Engineer: This site mixes exposed hydrophobic side chains with acidic and basic ones, so a binder has to cover the greasy surface while accommodating the charges around it. The target is a YgiT-type zinc finger domain protein from candidate division NC10.

Target sequence: MKCDICGKNSAKVRRLTQPVGRDSSSFLVRNVPVVSCLSCGESYLTAETLKELERMRLHWRELTKQEKVPVATFVGAA

Starting minibinder, 67 residues: MSPLEFYRKMKKAFKEGKFSKDPKGFSAEIKRYVDENIKDPEEKERMLAILFYLALQNGFYDFEFND

Backbone model:
Amino acid sequence: MKCDICGKNSAKVRRLTQPVGRDSSSFLVRNVPVVSCLSCGESYLTAETLKELERMRLHWRELTKQEKVPVATFVGAA
Amino acid sequence: MSPLEFYRKMKKAFKEGKFSKDPKGFSAEIKRYVDENIKDPEEKERMLAILFYLALQNGFYDFEFND
Repeated sequence: MKCDICGKNSAKVRRLTQPVGRDSSSFLVRNVPVVSCLSCGESYLTAETLKELERMRLHWRELTKQEKVPVATFVGAA
Repeated sequence: MSPLEFYRKMKKAFKEGKFSKDPKGFSAEIKRYVDENIKDPEEKERMLAILFYLALQNGFYDFEFND
């Protein structure tokens, strides 16, 4: 598909998990379609995908299911 | 400034950590650039999605555009 950044026909859709929100309103969105260009190396969202993420952020309590996620905390100085 | 040049400027600023120092300022700069340089509403939305995904790639998951 055409890359919206460089214009070359070398972009493809990848599906990934995207964290959204912060603090107590943070959640994960699985299967997010991300456009990745093999020519310029950039990745981006379509406008439709960004709008859907915005909608999910506003309504996340109704749209998400609670799941247990193992969490580790990095300990140590940088 | 062309959209590609602006994209590269913002990408460099994210890599240098400037977004975490002033996230509201960077969101405002993105919106201002798009409003001043792109007239077609669909192109504006595409450019906003491209630019705000830079924030997601750099670990900033909460955007001023949805407040």

How do they meet?

Analyst: All structures and binding effects here are computed; none of these binders has been made or assayed. The binder's third helix sets A49 against target L50, I50 against D4, I5 and Y44, and Y53 against V34, S43, Y44 and L45. Binder E45 pairs with target K51. From the first helix, Y7 and K11 engage target E42, while the binder's tail loop reaches target G21, R22, E54 and R57.

Engineer: What does E64H do in that tail?

Analyst: Predicted binding is stronger. E64 has no stable partner, whereas histidine rests against target R57 and hydrogen-bonds to it, which plausibly explains the gain. This candidate becomes the incumbent, the design that further substitutions build on.

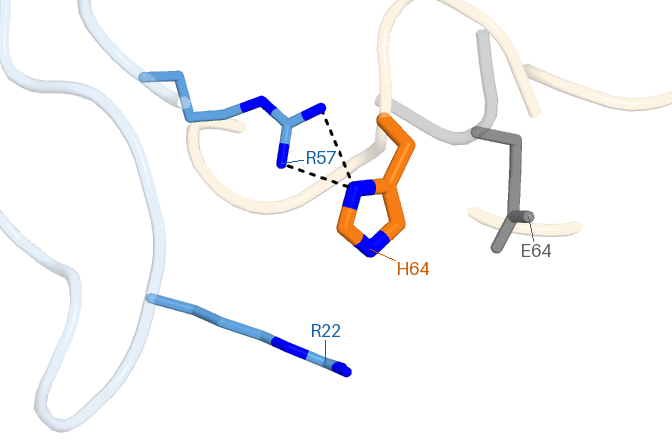
E64H near target R22 and R57, with the old side chain gray, the new one orange and target residues blue. Each close-up shows one of several predicted models, with close polar atoms joined by dashes; the text goes by what most predictions agree on, which may be fewer bonds.

Engineer: And E45K+Y61W+D62G, across helix 3 and the tail?

Analyst: It underperforms badly in silico. Lysine removes the salt bridge to target K51, tryptophan loses the backbone hydrogen bond to target G21, and glycine gives up contact with G21 and R22. The binder shifts, and no single substitution can be blamed.

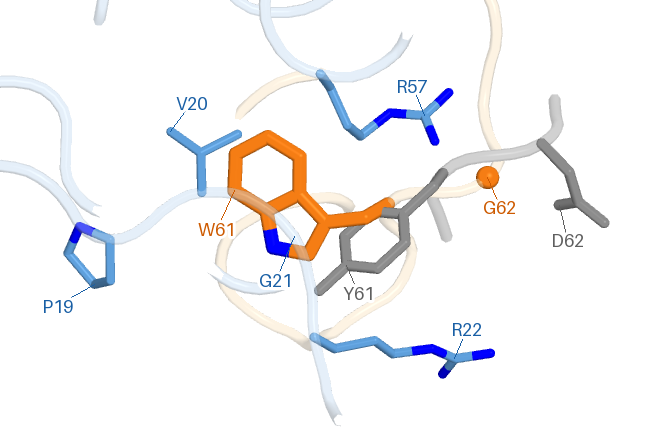
Y61W and D62G near target P19, V20, G21, R22 and R57, with the old binder overlaid on the new pose.

Engineer: How about I50E+L56N+F65T?

Analyst: Predicted affinity is far lower, and no reliable bound arrangement emerges. Three hydrophobic residues turn polar: I50 by target D4, I5 and Y44, L56 by target Q18, and F65 by target L50 and E54. Lost burial and an acid placed near D4 are plausible causes.

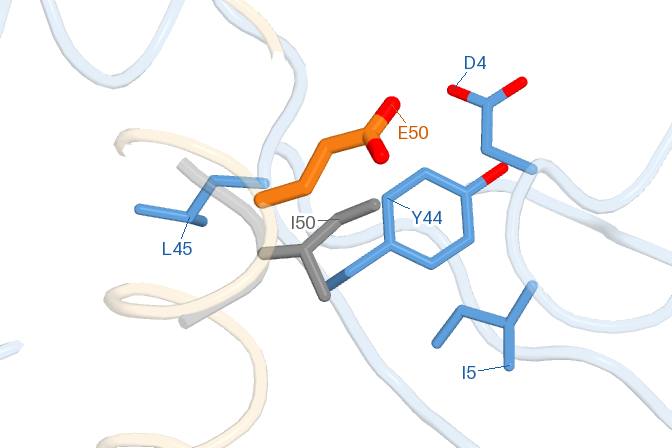
I50E overlaid on the earlier pose, near target D4, I5, Y44 and L45.

Engineer: What comes of E43S+A49S+Y61P?

Analyst: The modelled interaction gets much weaker. Position 43 stays off the interface, while residue 49 moves from target L50 to A47 as the binder shifts. Proline touches target R22 but loses the bond to G21, perhaps because it restricts the backbone and has no amide hydrogen.

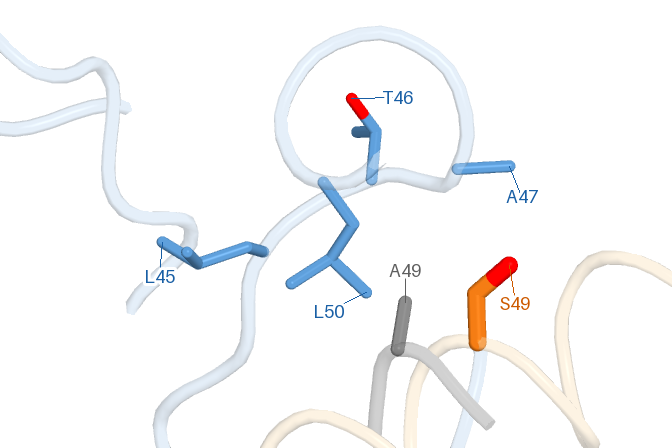
A49S beside target L45, T46, A47 and L50.

Engineer: And E45M+I50Y+Y53W, all in helix 3?

Analyst: The set is predicted to be roughly neutral. Methionine trades the salt bridge for packing against target L50 and K51. Tyrosine hydrogen-bonds to target D4 but leaves I5. Tryptophan keeps the old ring's neighbours, reaches target L16 and Q18, and hydrogen-bonds to S43. Gains and losses may cancel, and the incumbent stays.

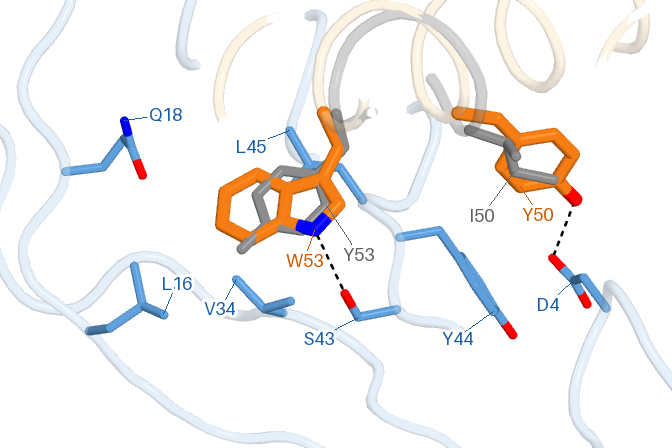
Y53W and I50Y with target D4, L16, Q18, V34, S43, Y44 and L45.

Engineer: What about L4K, in helix 1?

Analyst: It outperforms the incumbent in silico and is carried forward with H64. Both side chains only graze target I5, so the contacts do not explain the gain.

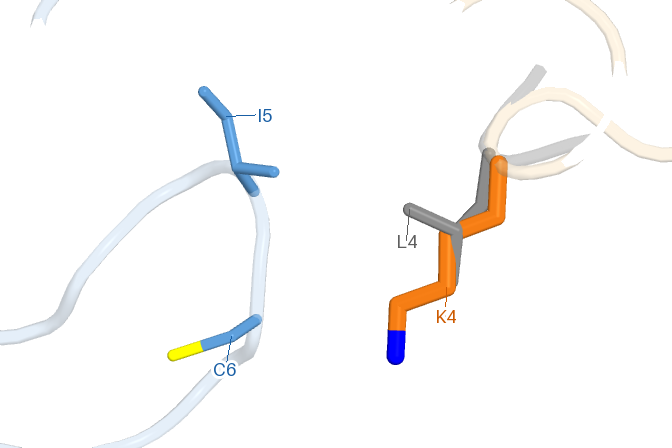
L4K beside target I5 and C6.

Engineer: How does F63W fare in the tail?

Analyst: Predicted binding is weaker. F63 has no lasting target contact here, and tryptophan only brushes target R57. Binder F65 gains target E54, but binder H64 loses R57 and binder F52 loses target L45, suggesting that the larger ring disturbs nearby packing.

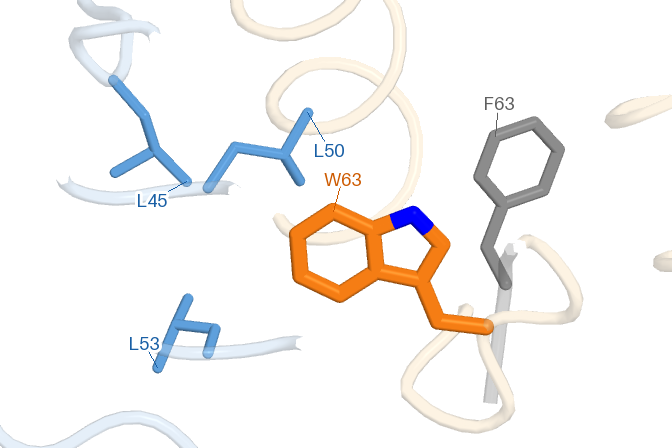
F63W with target L45, L50 and L53.

Engineer: And Y53Q+L56F+D62G?

Analyst: That is predicted to be strongly deleterious. Glutamine keeps target Y44 and reaches L50, but abandons V34, S43 and L45, a surface that probably suits a broad ring. In the shifted pose, F56 finds target V20, L50 and L53, while G62 exchanges the salt bridge to target R22 for a backbone bond to E54. The new contacts apparently do not compensate.

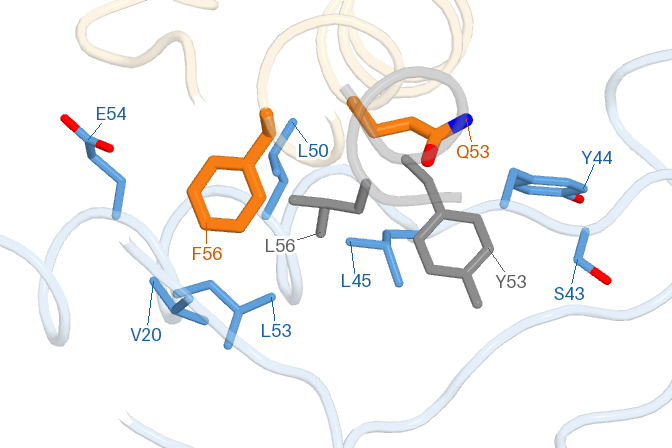
Y53Q and L56F among target V20, S43, Y44, L45, L50, L53 and E54.

Engineer: What happens with K4M+Y61H+H64Y?

Analyst: Predicted affinity is lower. Methionine settles against target I5, H61 preserves the backbone bond to target G21, and Y64 still lies against target R57. Binder D62 gains a salt bridge to R57, while binder F52 loses target L45. The contacts give no clear cause, though two earlier favorable substitutions are overwritten.

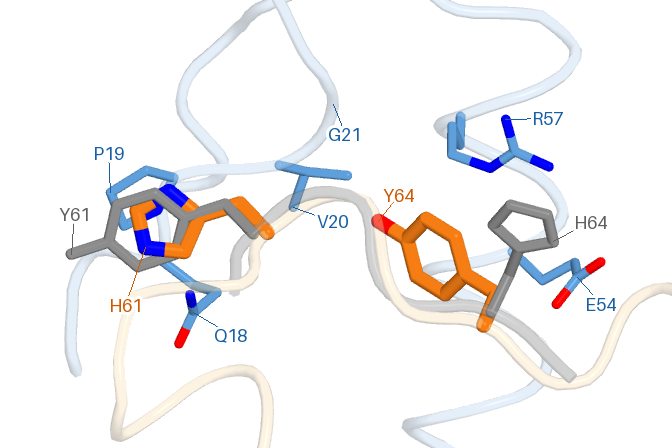
Y61H and H64Y near target Q18, P19, V20, G21, E54 and R57.

Engineer: And G25E+F26M+Y61H, in helix 2 and the tail?

Analyst: The modelled interaction gets stronger, and all three join the incumbent. Positions 25 and 26 have no persistent target contact before or after. Histidine keeps the backbone bond to target G21, while its packing moves from P19 and V20 to G21 and R22. Elsewhere, binder Q57 gains a hydrogen bond to target Q18, and binder K4 reaches target C6. Since Y61H also appears in the previous candidate and never alone, it cannot take the credit.

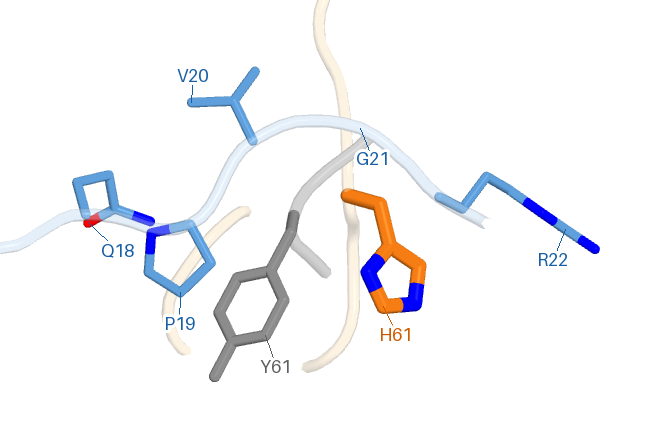
Y61H beside target Q18, P19, V20, G21 and R22.

Engineer: What does K4L+H61F+N66D do?

Analyst: Predicted binding is much weaker. L4 and F61 retain their backbone bonds and add packing. N66, however, hydrogen-bonds to target E54, and aspartate loses those bonds and hardly reaches it. Repulsion between the acids is a reasonable inference, although undoing L4K may also contribute.

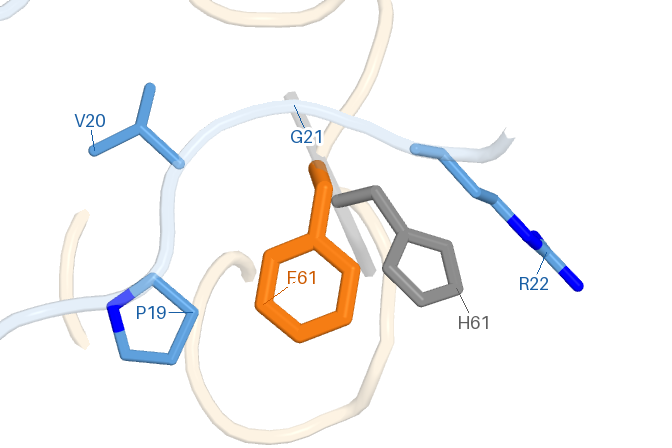
H61F beside target P19, V20, G21 and R22.

Engineer: How about A49L alone, in helix 3?

Analyst: It underperforms by a wide margin in silico. Alanine's methyl group nestles against target A47 and L50, and with leucine the binder has no dependable placement. There is probably too little room for a larger side chain.

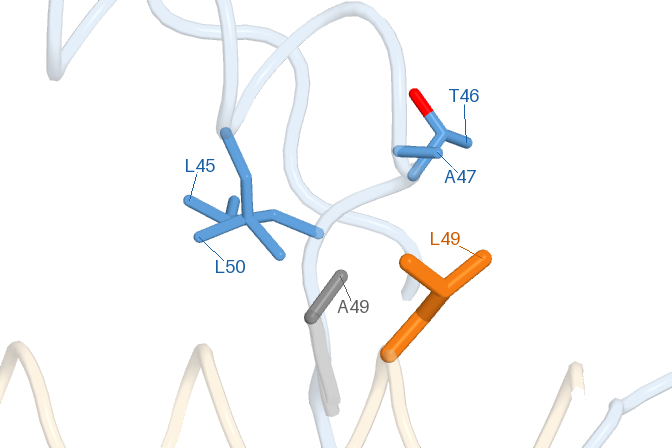
A49L beside target L45, T46, A47 and L50.

Engineer: And R46K+A49D+F65L?

Analyst: Predicted affinity is far lower, again with the binding geometry unresolved. R46 only skims target D4 and A47. Aspartate would bring bulk and charge into alanine's snug spot, and leucine removes the ring lying against target L50 and K51. Either could be costly.

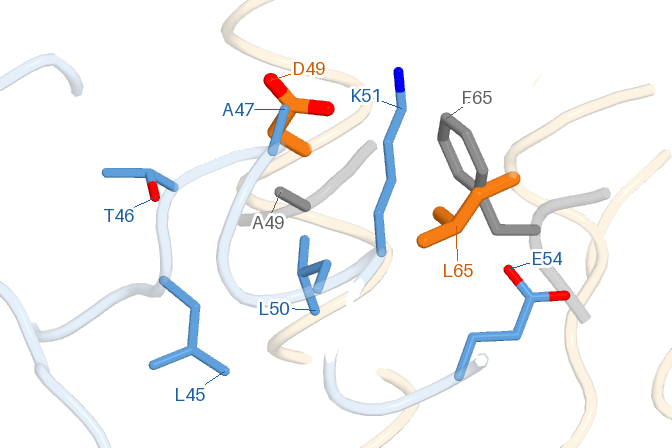
A49D and F65L with target L45, T46, A47, L50, K51 and E54.

Engineer: What about F63L?

Analyst: The modelled interaction gets weaker. In this incumbent, F63 lies against target L50 and E54, and its backbone hydrogen-bonds to R57. Leucine makes only glancing contact with E54 and R57, and binder Q57 loses its bond to target Q18. Together with F63W, this suggests that phenylalanine's shape matters beyond its hydrophobicity.

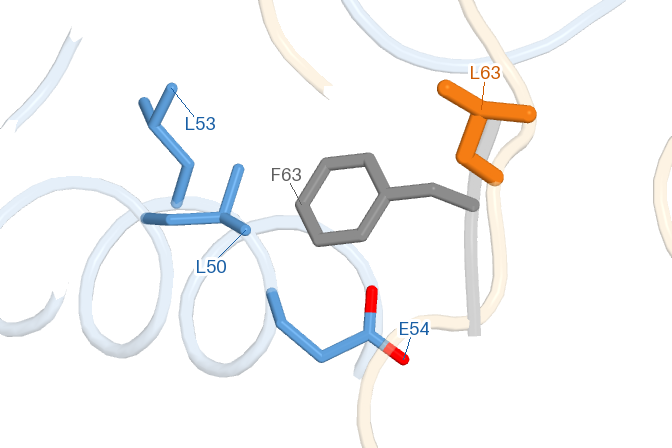
F63L near target L50, L53 and E54.

Engineer: How does E45H+A49L+N66K fare?

Analyst: It is predicted to be highly deleterious, with no trustworthy pose. It replaces the partners of target K51 and E54, but A49L alone already has a similar effect, so little can be learned about the other two substitutions.

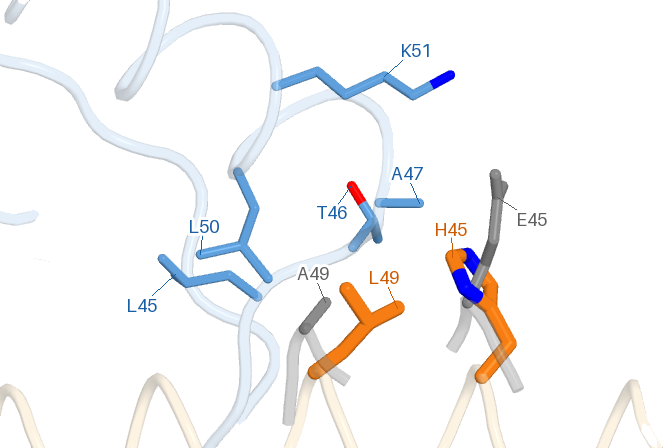
A49L and E45H with target L45, T46, A47, L50 and K51.

Engineer: And E45R?

Analyst: Predicted binding is far weaker. The salt bridge to target K51 disappears, and arginine rests against target A47 instead. Repulsion from K51 would fit both this result and the candidate containing E45K. Methionine is tolerated in one combination, so adding positive charge may matter more than losing the bridge.

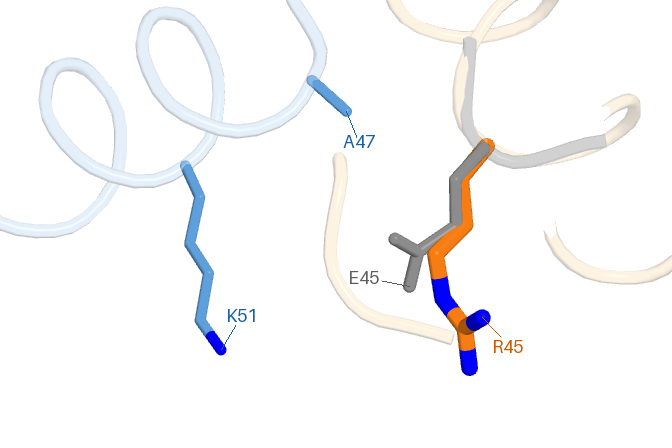
E45R near target A47 and K51.

Engineer: Which design comes out best overall?

Analyst: The one carrying L4K+G25E+F26M+Y61H+E64H. Its predicted binding is far stronger than the starting design's, and its interface is modelled with confidence.

Final sequence: MSPKEFYRKMKKAFKEGKFSKDPKEMSAEIKRYVDENIKDPEEKERMLAILFYLALQNGFHDFHFND

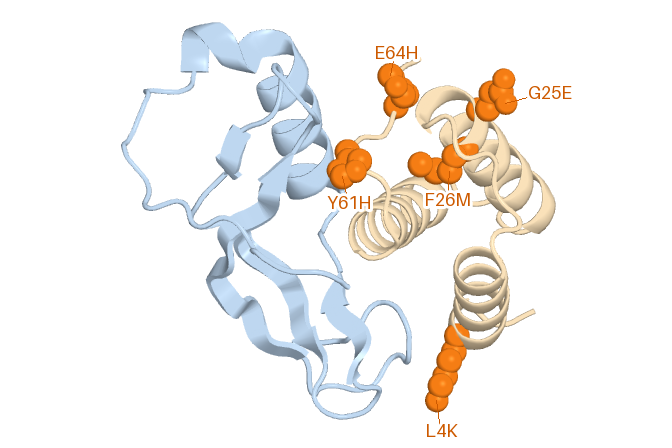
The whole final complex, with the target pale blue, the binder pale orange and side chains that differ from the start as orange spheres.

Engineer: So what does this target want from a binder?

Analyst: The predictions favor a closely fitting helix, with tiny alanine at 49 against target A47 and L50, and glutamate at 45 opposite target K51. Judging from combined substitutions, they also favor a hydrophobic or aromatic residue at 50 and an aromatic ring at 53, both around target Y44. Helix 1 keeps Y7 and K11 on target E42, and lysine is preferred to leucine at 4.

In the tail, they favor phenylalanine at 63 and histidine over glutamate at 64, although H64 has no steady contact in the final model. More tentatively, they favor a backbone bond from 61 to target G21, aspartate at 62 near the target's arginines, phenylalanine at 65 on target L50, and a neutral hydrogen-bond donor at 66 for target E54. They argue against bulk at 49, positive charge at 45 and, less certainly, an acid at 66 or polar replacements for the hydrophobic contacts.